# Nanobody designs against a DUF952 domain-containing protein from Kitasatospora

Target sequence: MIYHLAPLDDWLHDPGRPYAAASLLTDGFIHCSADEQTVLAVANAFFAEAQGPLMALLIEESLVEPMVKWEAPDGEPPAGATPGILFPHVYGRLNRTAVVGLEKLERGPDGRWATLLPWS

Starting nanobody, numbered sequentially along the chain: QVQLVESGGGLVQAGGSLRLSCAASGYTSNIFSVGWYRQAPGKERELVAGILLEDGGTYYADSVKGRFTISRDNAKNTVYLQMNSLKPEDTAVYYCAAREKGRREPDYWGQGTQVTVSS

Structure prediction before any mutation:
């Protein structure tokens, strides 16, 4: 199981086509995380000010059609990430059939992203 | 190899428009995306617009959204950047760049074309 952070609106956009993130054009791939601890670290590093629902797409790697490379982070990993973790990178649009579930990120009392909860 | 040639740069007054062209030649079948980058003096090169060649998905930097439009003509192997409502802050050398499938960074770069926006 690998995880991708997306605003709910981005996931719902153009649902008849494979999922695309802006990072396909800025970086060449879709950013994923290997575990929930790292998902939360990424959310707090890069989505701290996000408005609206923030989702973790639960992705079954064996169902992903584009190439997946497990790569070291560029520079330092976000604070709180699992030490020594590699990051799965999806080199193409993500086929929606590889997404087997959604979880909603929830903030704790301090305003930081603290938990993932099942979404319907 | 792939060669990229930019054209359409020049001097324009603020509020004006320019259209940049990026003509590609060589072995283009493995190209995944084309981006327009700009670099102003003393600044790092930045991606301002990009297009996925397979299905036309686009990206725009916040500083150019609503003013710039990237497009593509498959028959001519050419990617365009329509730049409207130009500001002095848009002054830079503009480069087109192409990324092959599975690459993090662009593999091919043009020589660049100067865009100067006067007040």
């Amino acid at each position: 199981m690998i995880y991708h952070l997306a605003p709910l609106d981005d996931w719902l956009h153009d649902p008849g086509r494979p999922y695309a993130a802006a990072s396909l054009l800025t970086d060449g791939f879709i950013h994923c995380s290997a575990d929930e601890q790292t998902v939360l670290a990424v959310a707090n590093a890069f989505f701290a000010e996000a408005q609206g629902p923030l989702m973790a797409l639960l992705i079954e790697e064996s169902l992903v059609e584009p190439m997946v490379k497990w790569e070291a982070p560029d520079g330092e990993p976000p604070a709180g990430a699992t030490p020594g973790i590699l990051f799965p990178h999806v080199y193409g649009r993500l086929n929606r059939t590889a997404v087997v579930g959604l979880e909603k990120l929830e903030r704790g009392p301090d305003g930081r992203w603290a938990t993932l909860l099942p979404w319907s | 190899q792939v060669q990229l040639v930019e054209s359409g740069g020049g001097l324009v007054q603020a509020g004006g428009s320019l259209r940049l062209s990026c003509a590609a030649s060589g072995y283009t079948s493995n190209i995944f995306s084309v981006g327009w980058y700009r670099q102003a003096p003393g600044k790092e090169r930045e991606l301002v617009a990009g297009i996925l060649l397979e299905d036309g998905g686009t990206y725009y930097a916040d500083s150019v959204k609503g003013r710039f439009t990237i497009s593509r003509d498959n028959a001519k192997n050419t990617v365009y950047l329509q730049m409207n409502s130009l500001k002095p802050e848009d002054t830079a050398v503009y480069y087109c760049a192409a990324r092959e499938k599975g690459r993090r960074e662009p593999d091919y770069w043009g020589q660049g074309t100067q865009v100067t926006v006067s007040s």

All structures and binding outcomes here are computed predictions, not laboratory measurements.

## 1. D55T/G57M

The CDR2 replacements D55T/G57M rank far worse than the starting nanobody, the initial incumbent. Binder D55 forms salt bridges with target R17 and R93 and a backbone hydrogen bond to R17, while G57 only grazes the target. The variant has no reliable pose. Losing an acid beside these arginines is a plausible cause, though the methionine may contribute.

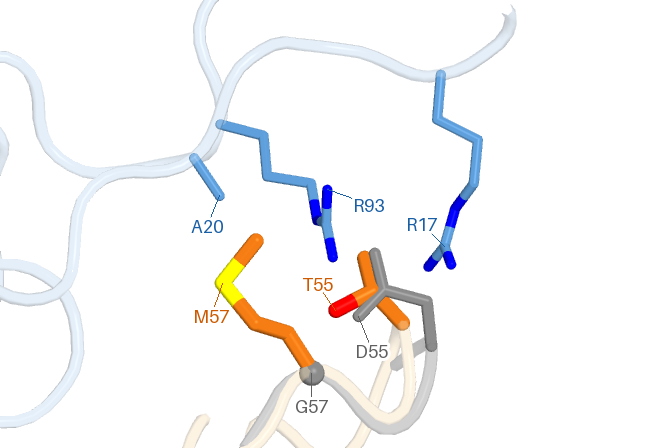
D55T/G57M overlaid on the earlier pose near target R17, A20 and R93, with old side chains gray, new ones orange and target residues blue. These views use one predicted model apiece and draw its polar contacts as dashes; a bond that most other predictions lack is treated as absent in the text.

## 2. S33D/R104V

With S33D/R104V, the modelled interface deteriorates sharply. In CDR3, R104 lies against target F29, E71 and Y91 and pairs with the charges of E71 and D74. Valine has neither that reach nor that charge. In CDR1, S33D puts an acid near the target's hydrophobic L25. Either could explain why the model cannot place this design with confidence.

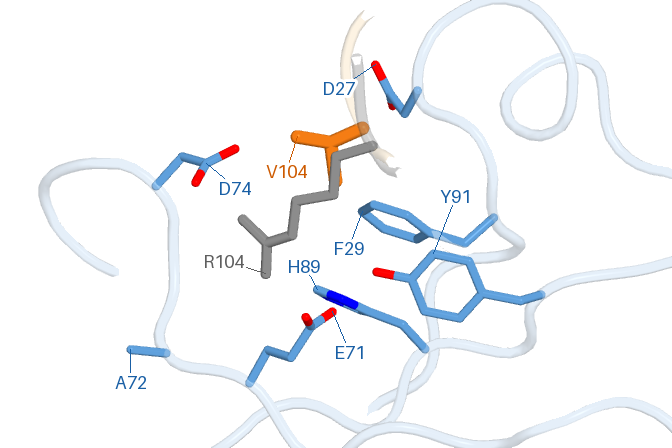
R104V overlaid on the earlier pose, with target F29, E71, D74 and Y91.

## 3. G102F/R104Y

G102F/R104Y, both in CDR3, is a much poorer predicted binder. G102 makes a backbone hydrogen bond to target K69, and phenylalanine may crowd or reshape that stretch of loop. Tyrosine at 104 could suit the target's aromatic rings but cannot form salt bridges. No dependable pose emerges, and the two effects cannot be separated.

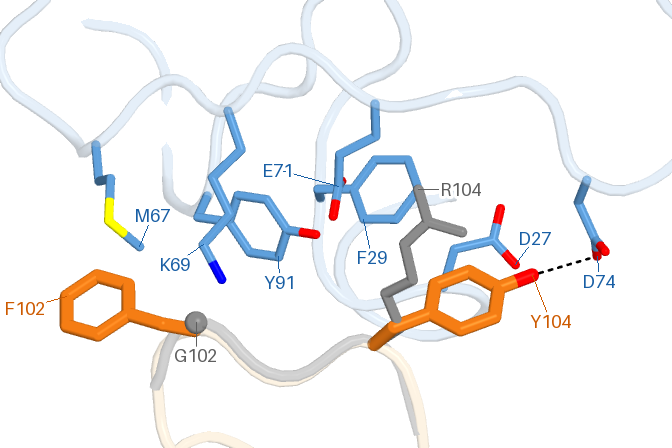
G102F/R104Y with target F29, K69, E71, D74 and Y91.

## 4. I51V

I51V ranks about level with the incumbent. This CDR2 residue only brushes target L25 as either isoleucine or valine, so the missing carbon seems to matter little. Binder R104 gains a hydrogen bond to target H89 without evident benefit, and the starting nanobody stays.

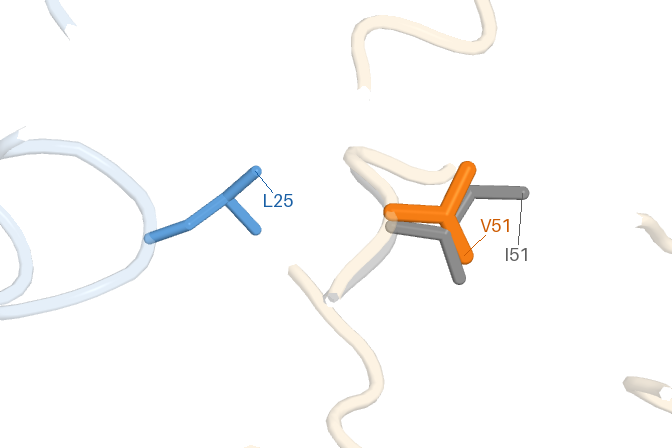
I51V beside target L25.

## 5. D55Y/R99Y

The pair D55Y/R99Y is far inferior by the score. It removes the acid facing target R17 and R93, along with the CDR3 arginine that hydrogen-bonds to the backbone of target L25 and rests on G28. The resulting pose is too uncertain to read, so either tyrosine, or both, may be responsible.

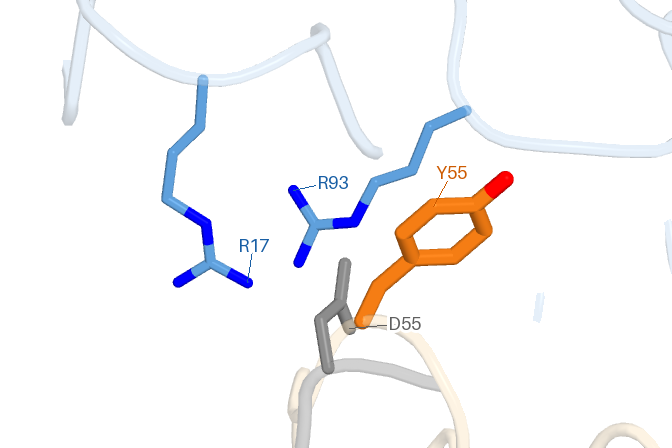
D55Y overlaid on the earlier pose, with target R17 and R93.

## 6. G57R

G57R ranks better and becomes the incumbent. Where glycine only skims target L25 and R93, arginine lies along target R17 and A20 and hydrogen-bonds to the backbone of P18. Nearby, binder E54 gains packing and a salt bridge with target R93.

The new positive charge sits close to target R17 and R93, which should be unfavorable. The added contacts apparently outweigh this, perhaps because binder E54 and D55 offset the repulsion.

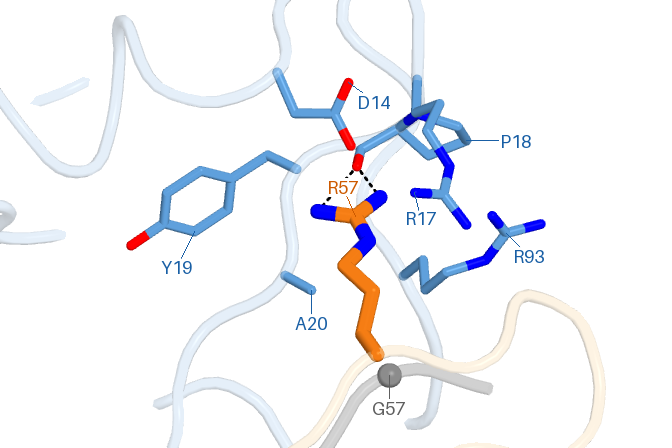
G57R with target R17, P18, A20 and R93.

## 7. F32P/R57E

F32P/R57E is predicted to diminish binding greatly. In CDR1, F32 rests against target L24 and G92, whereas proline keeps no stable contact. E57 forms a salt bridge with target R93 but gives up the arginine's hold on R17, P18 and A20. Binder L52 and E54 also lose packing, while R104 makes new contacts with target E71 and A72. Better charge matching at 57 does not rescue the pair, although the proline may account for much of the loss.

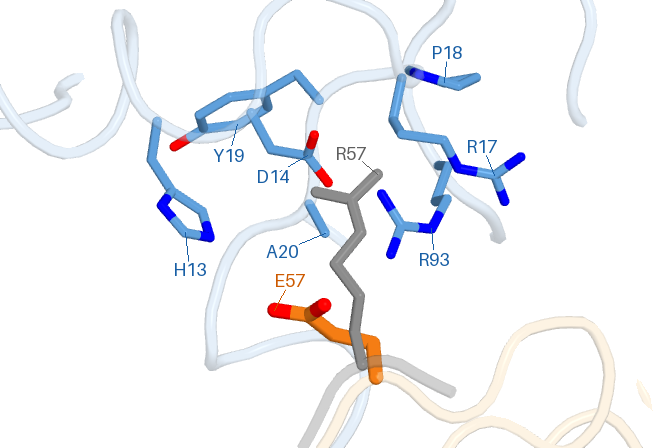
R57E with target R17, P18, A20 and R93.

## 8. I51N

After I51N, the design ranks far worse. Asparagine, like isoleucine, is only in marginal contact with target L25. Binder L47 even gains packing on that leucine, and R99 a hydrogen bond to the target's L24 backbone, so the contacts do not explain the drop. Since valine is tolerated, position 51 may need a hydrophobic side chain to support the nanobody's own fold.

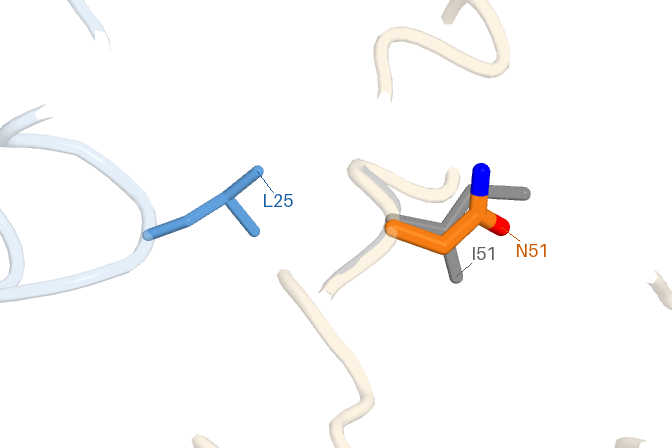
I51N beside target L25.

## 9. F32L/G56L

The modelled interface deteriorates with F32L/G56L. L32 only grazes target L24 and G28, and position 56 in CDR2 has no lasting target contact before or after. Binder R57 gains a hydrogen bond to the target's A20 backbone, but D55 loses its salt bridge and hydrogen bond to target R17, and L52 slips off R93. This suggests a disturbed CDR2 loop. The G57R design remains the incumbent.

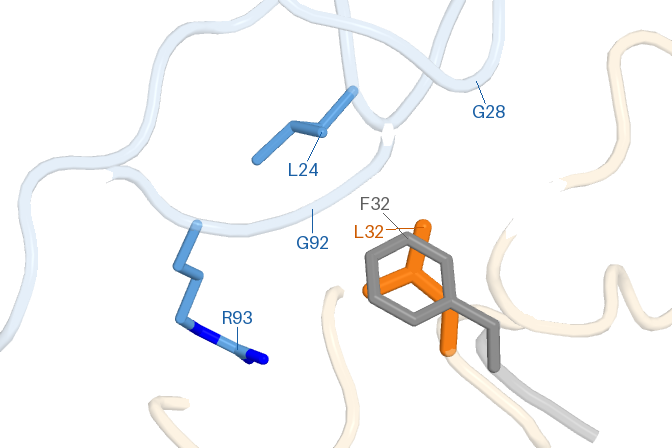
F32L with target L24, G28, G92 and R93.

## 10. E54N/R103E

E54N/R103E gives a much poorer predicted binder. Asparagine cannot keep the salt bridge between binder E54 and target R93. In CDR3, R103 lightly touches target D27, G28 and Y91, so reversing its charge could repel D27. Both explanations remain inferences, as the variant finds no convincing pose.

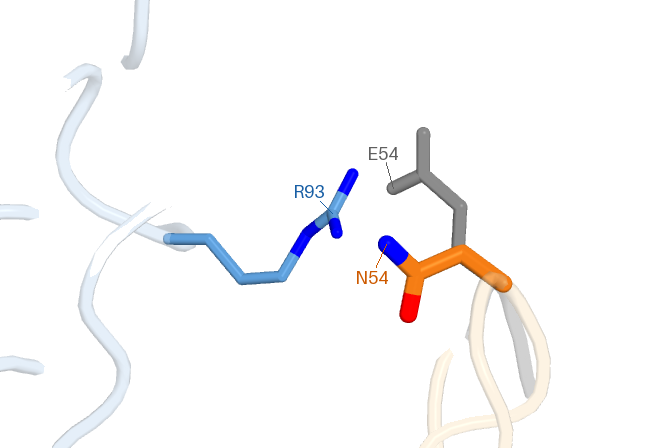
E54N overlaid on the earlier pose, with target R93.

## 11. F32L/G56D

F32L/G56D is superior by the score, and both replacements join G57R in the incumbent. L32 keeps the phenylalanine's packing against target L24, though not against G92. D56, like the glycine, makes no lasting target contact, so the contacts offer no direct explanation.

Design 9 differs only at 56, which shows that aspartate is preferred to leucine there. It may suit the loop's shape or add useful negative charge near the target's arginines. Whether F32L helps by itself is unresolved.

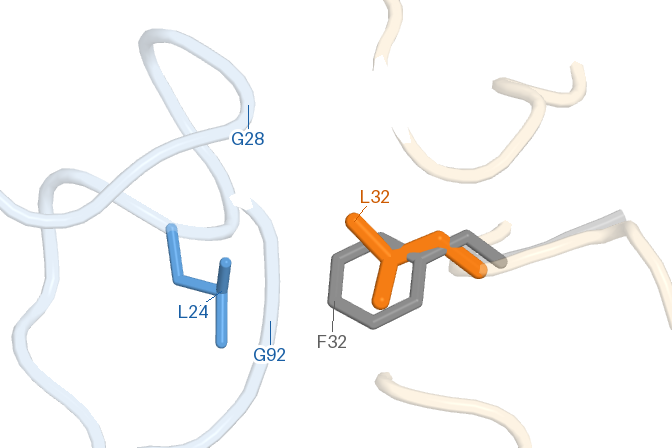
F32L with target L24, G28 and G92.

## 12. D55S/R57D

D55S/R57D ranks worse than the incumbent. S55 keeps the backbone hydrogen bond to target R17 and rests on R93, but loses the salt bridges to both. D57 only skims target A20, L25 and R93, without the arginine's bond to P18, and binder E54 loses packing on R93. Moving the acid from 55 to 57 removes a like-charge pairing, but seemingly sacrifices more useful contacts.

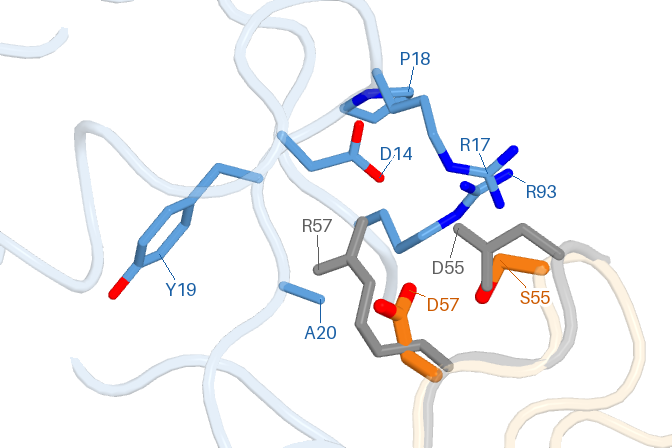
D55S/R57D with target R17, P18, A20 and R93.

## 13. L32G/G50H

L32G/G50H is far inferior by the score. Glycine at 32 abandons the packing against target L24. At 50 in CDR2, a glycine that sits near target L25 becomes a bulky histidine. The nanobody adopts a different pose, in which H50 just reaches target G84 and L86. Lost packing, crowding or both could drive the shift.

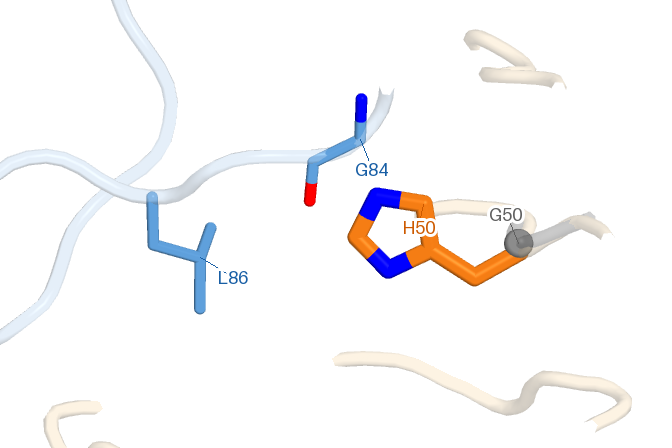
G50H with target G84 and L86, the old binder overlaid on the new pose.

## 14. R103K/R104K

R103K/R104K leaves predicted binding essentially unchanged, and the incumbent stands. K103 has the same glancing contacts as the arginine. K104 still lies against target F29 and Y91 and pairs with E71, although the salt bridge to D74 disappears. A long, positive side chain seems sufficient at 104.

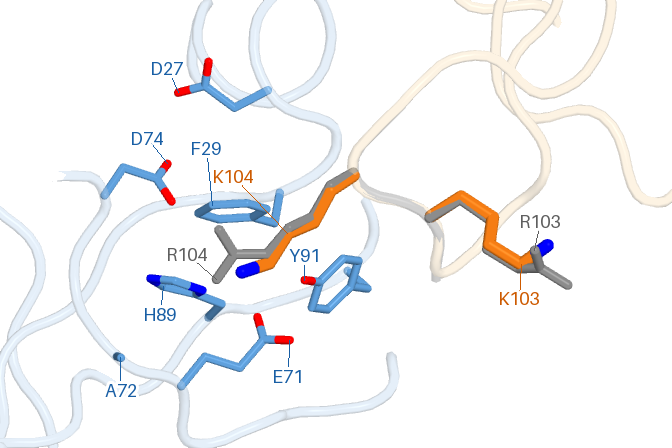
R103K/R104K with target D27, F29, E71, D74 and Y91.

## 15. S33Y

The single replacement S33Y ranks far worse. Tyrosine packs against target L25, which serine hardly reaches, and binder R99 gains a hydrogen bond to the target's L24 backbone. These added contacts do not account for the result. The ring may be too large for the space, straining the surrounding loops.

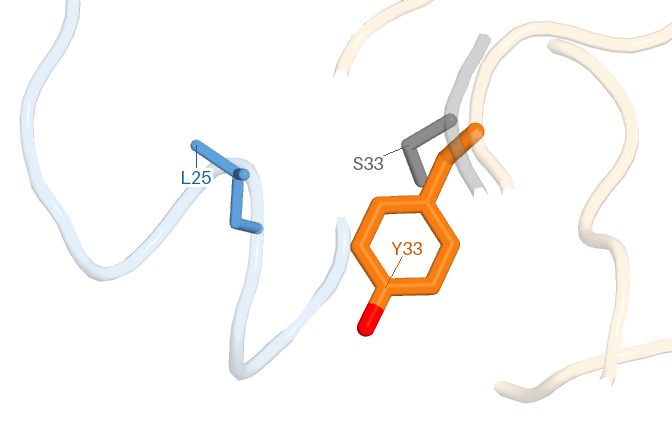
S33Y beside target L25.

## 16. R99I

R99I is predicted to diminish binding sharply. Isoleucine packs against target T26, D27 and G28, but its side chain cannot supply the arginine's hydrogen bond to the L25 backbone. Binder Y59 loses its packing on target T26, while L32 and E105 gain contacts with target G28 and D27, respectively. The arginine's polar interaction with this short helix appears to be worth more than the extra packing.

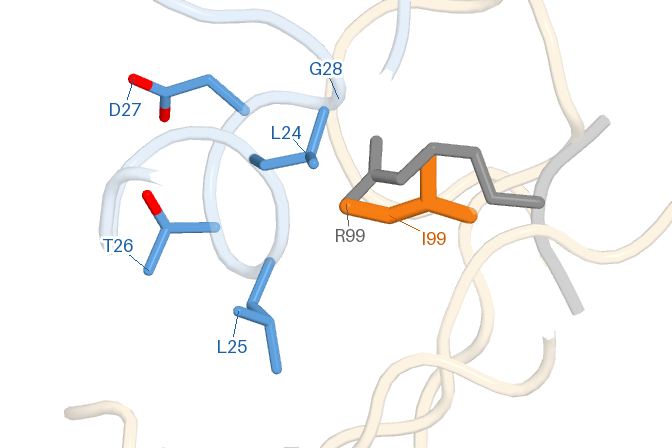
R99I with target L24, L25, T26, D27 and G28.

## 17. R99F/G102N

With R99F/G102N, the modelled interface deteriorates severely. Phenylalanine also lacks a side-chain donor for the target's L25 backbone, and asparagine may alter the loop where binder G102 bonds to target K69. No trustworthy pose results. The loss fits design 16, but the share due to G102N is unknown.

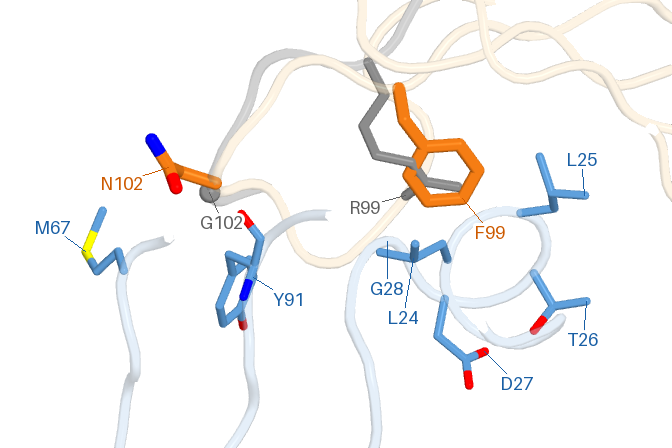
R99F/G102N with target L25, D27, G28 and Y91.

## The resulting design

Design 11, carrying F32L/G56D/G57R, is the best overall. It ranks far better than the starting nanobody, and its interface is predicted with confidence.

Final sequence: QVQLVESGGGLVQAGGSLRLSCAASGYTSNILSVGWYRQAPGKERELVAGILLEDDRTYYADSVKGRFTISRDNAKNTVYLQMNSLKPEDTAVYYCAAREKGRREPDYWGQGTQVTVSS

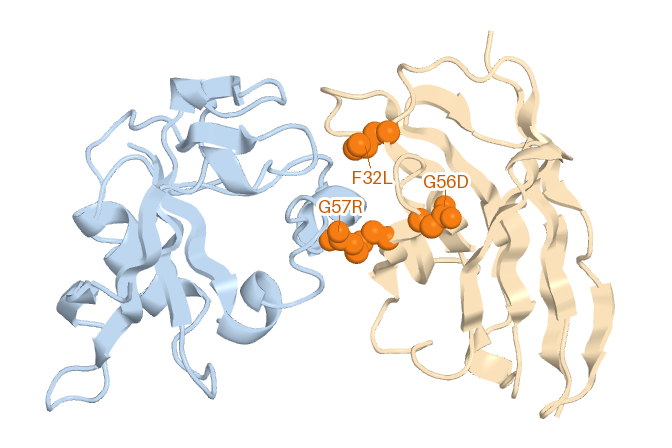
The whole final complex, with the target pale blue, the binder pale orange and the side chains that differ from the start as orange spheres.

## What this target wants from a binder

The predictions favor hydrophobic cover for the target's helix around A22, L24, L25 and T26, supplied by binder L47, L52, Y59 and leucine or phenylalanine at 32. They also favor arginine at 99, hydrogen-bonded to that helix's backbone.

The flanking patches call for opposite charges. Target R17 and R93 are met by binder E54 and D55, with R57 reaching the P18 backbone and aspartate preferred to leucine at 56. Target F29, Y91, E71 and D74 suit arginine or lysine at binder 104, while G102 bonds to target K69.

The clearest replacements to avoid, each tested alone, are asparagine at 51, tyrosine at 33 and isoleucine at 99. Evidence from paired replacements also argues, less firmly, against removing the acids at 54 and 55, losing the positive charges at 103 and 104, putting glycine or proline at 32, or enlarging G50 and G102.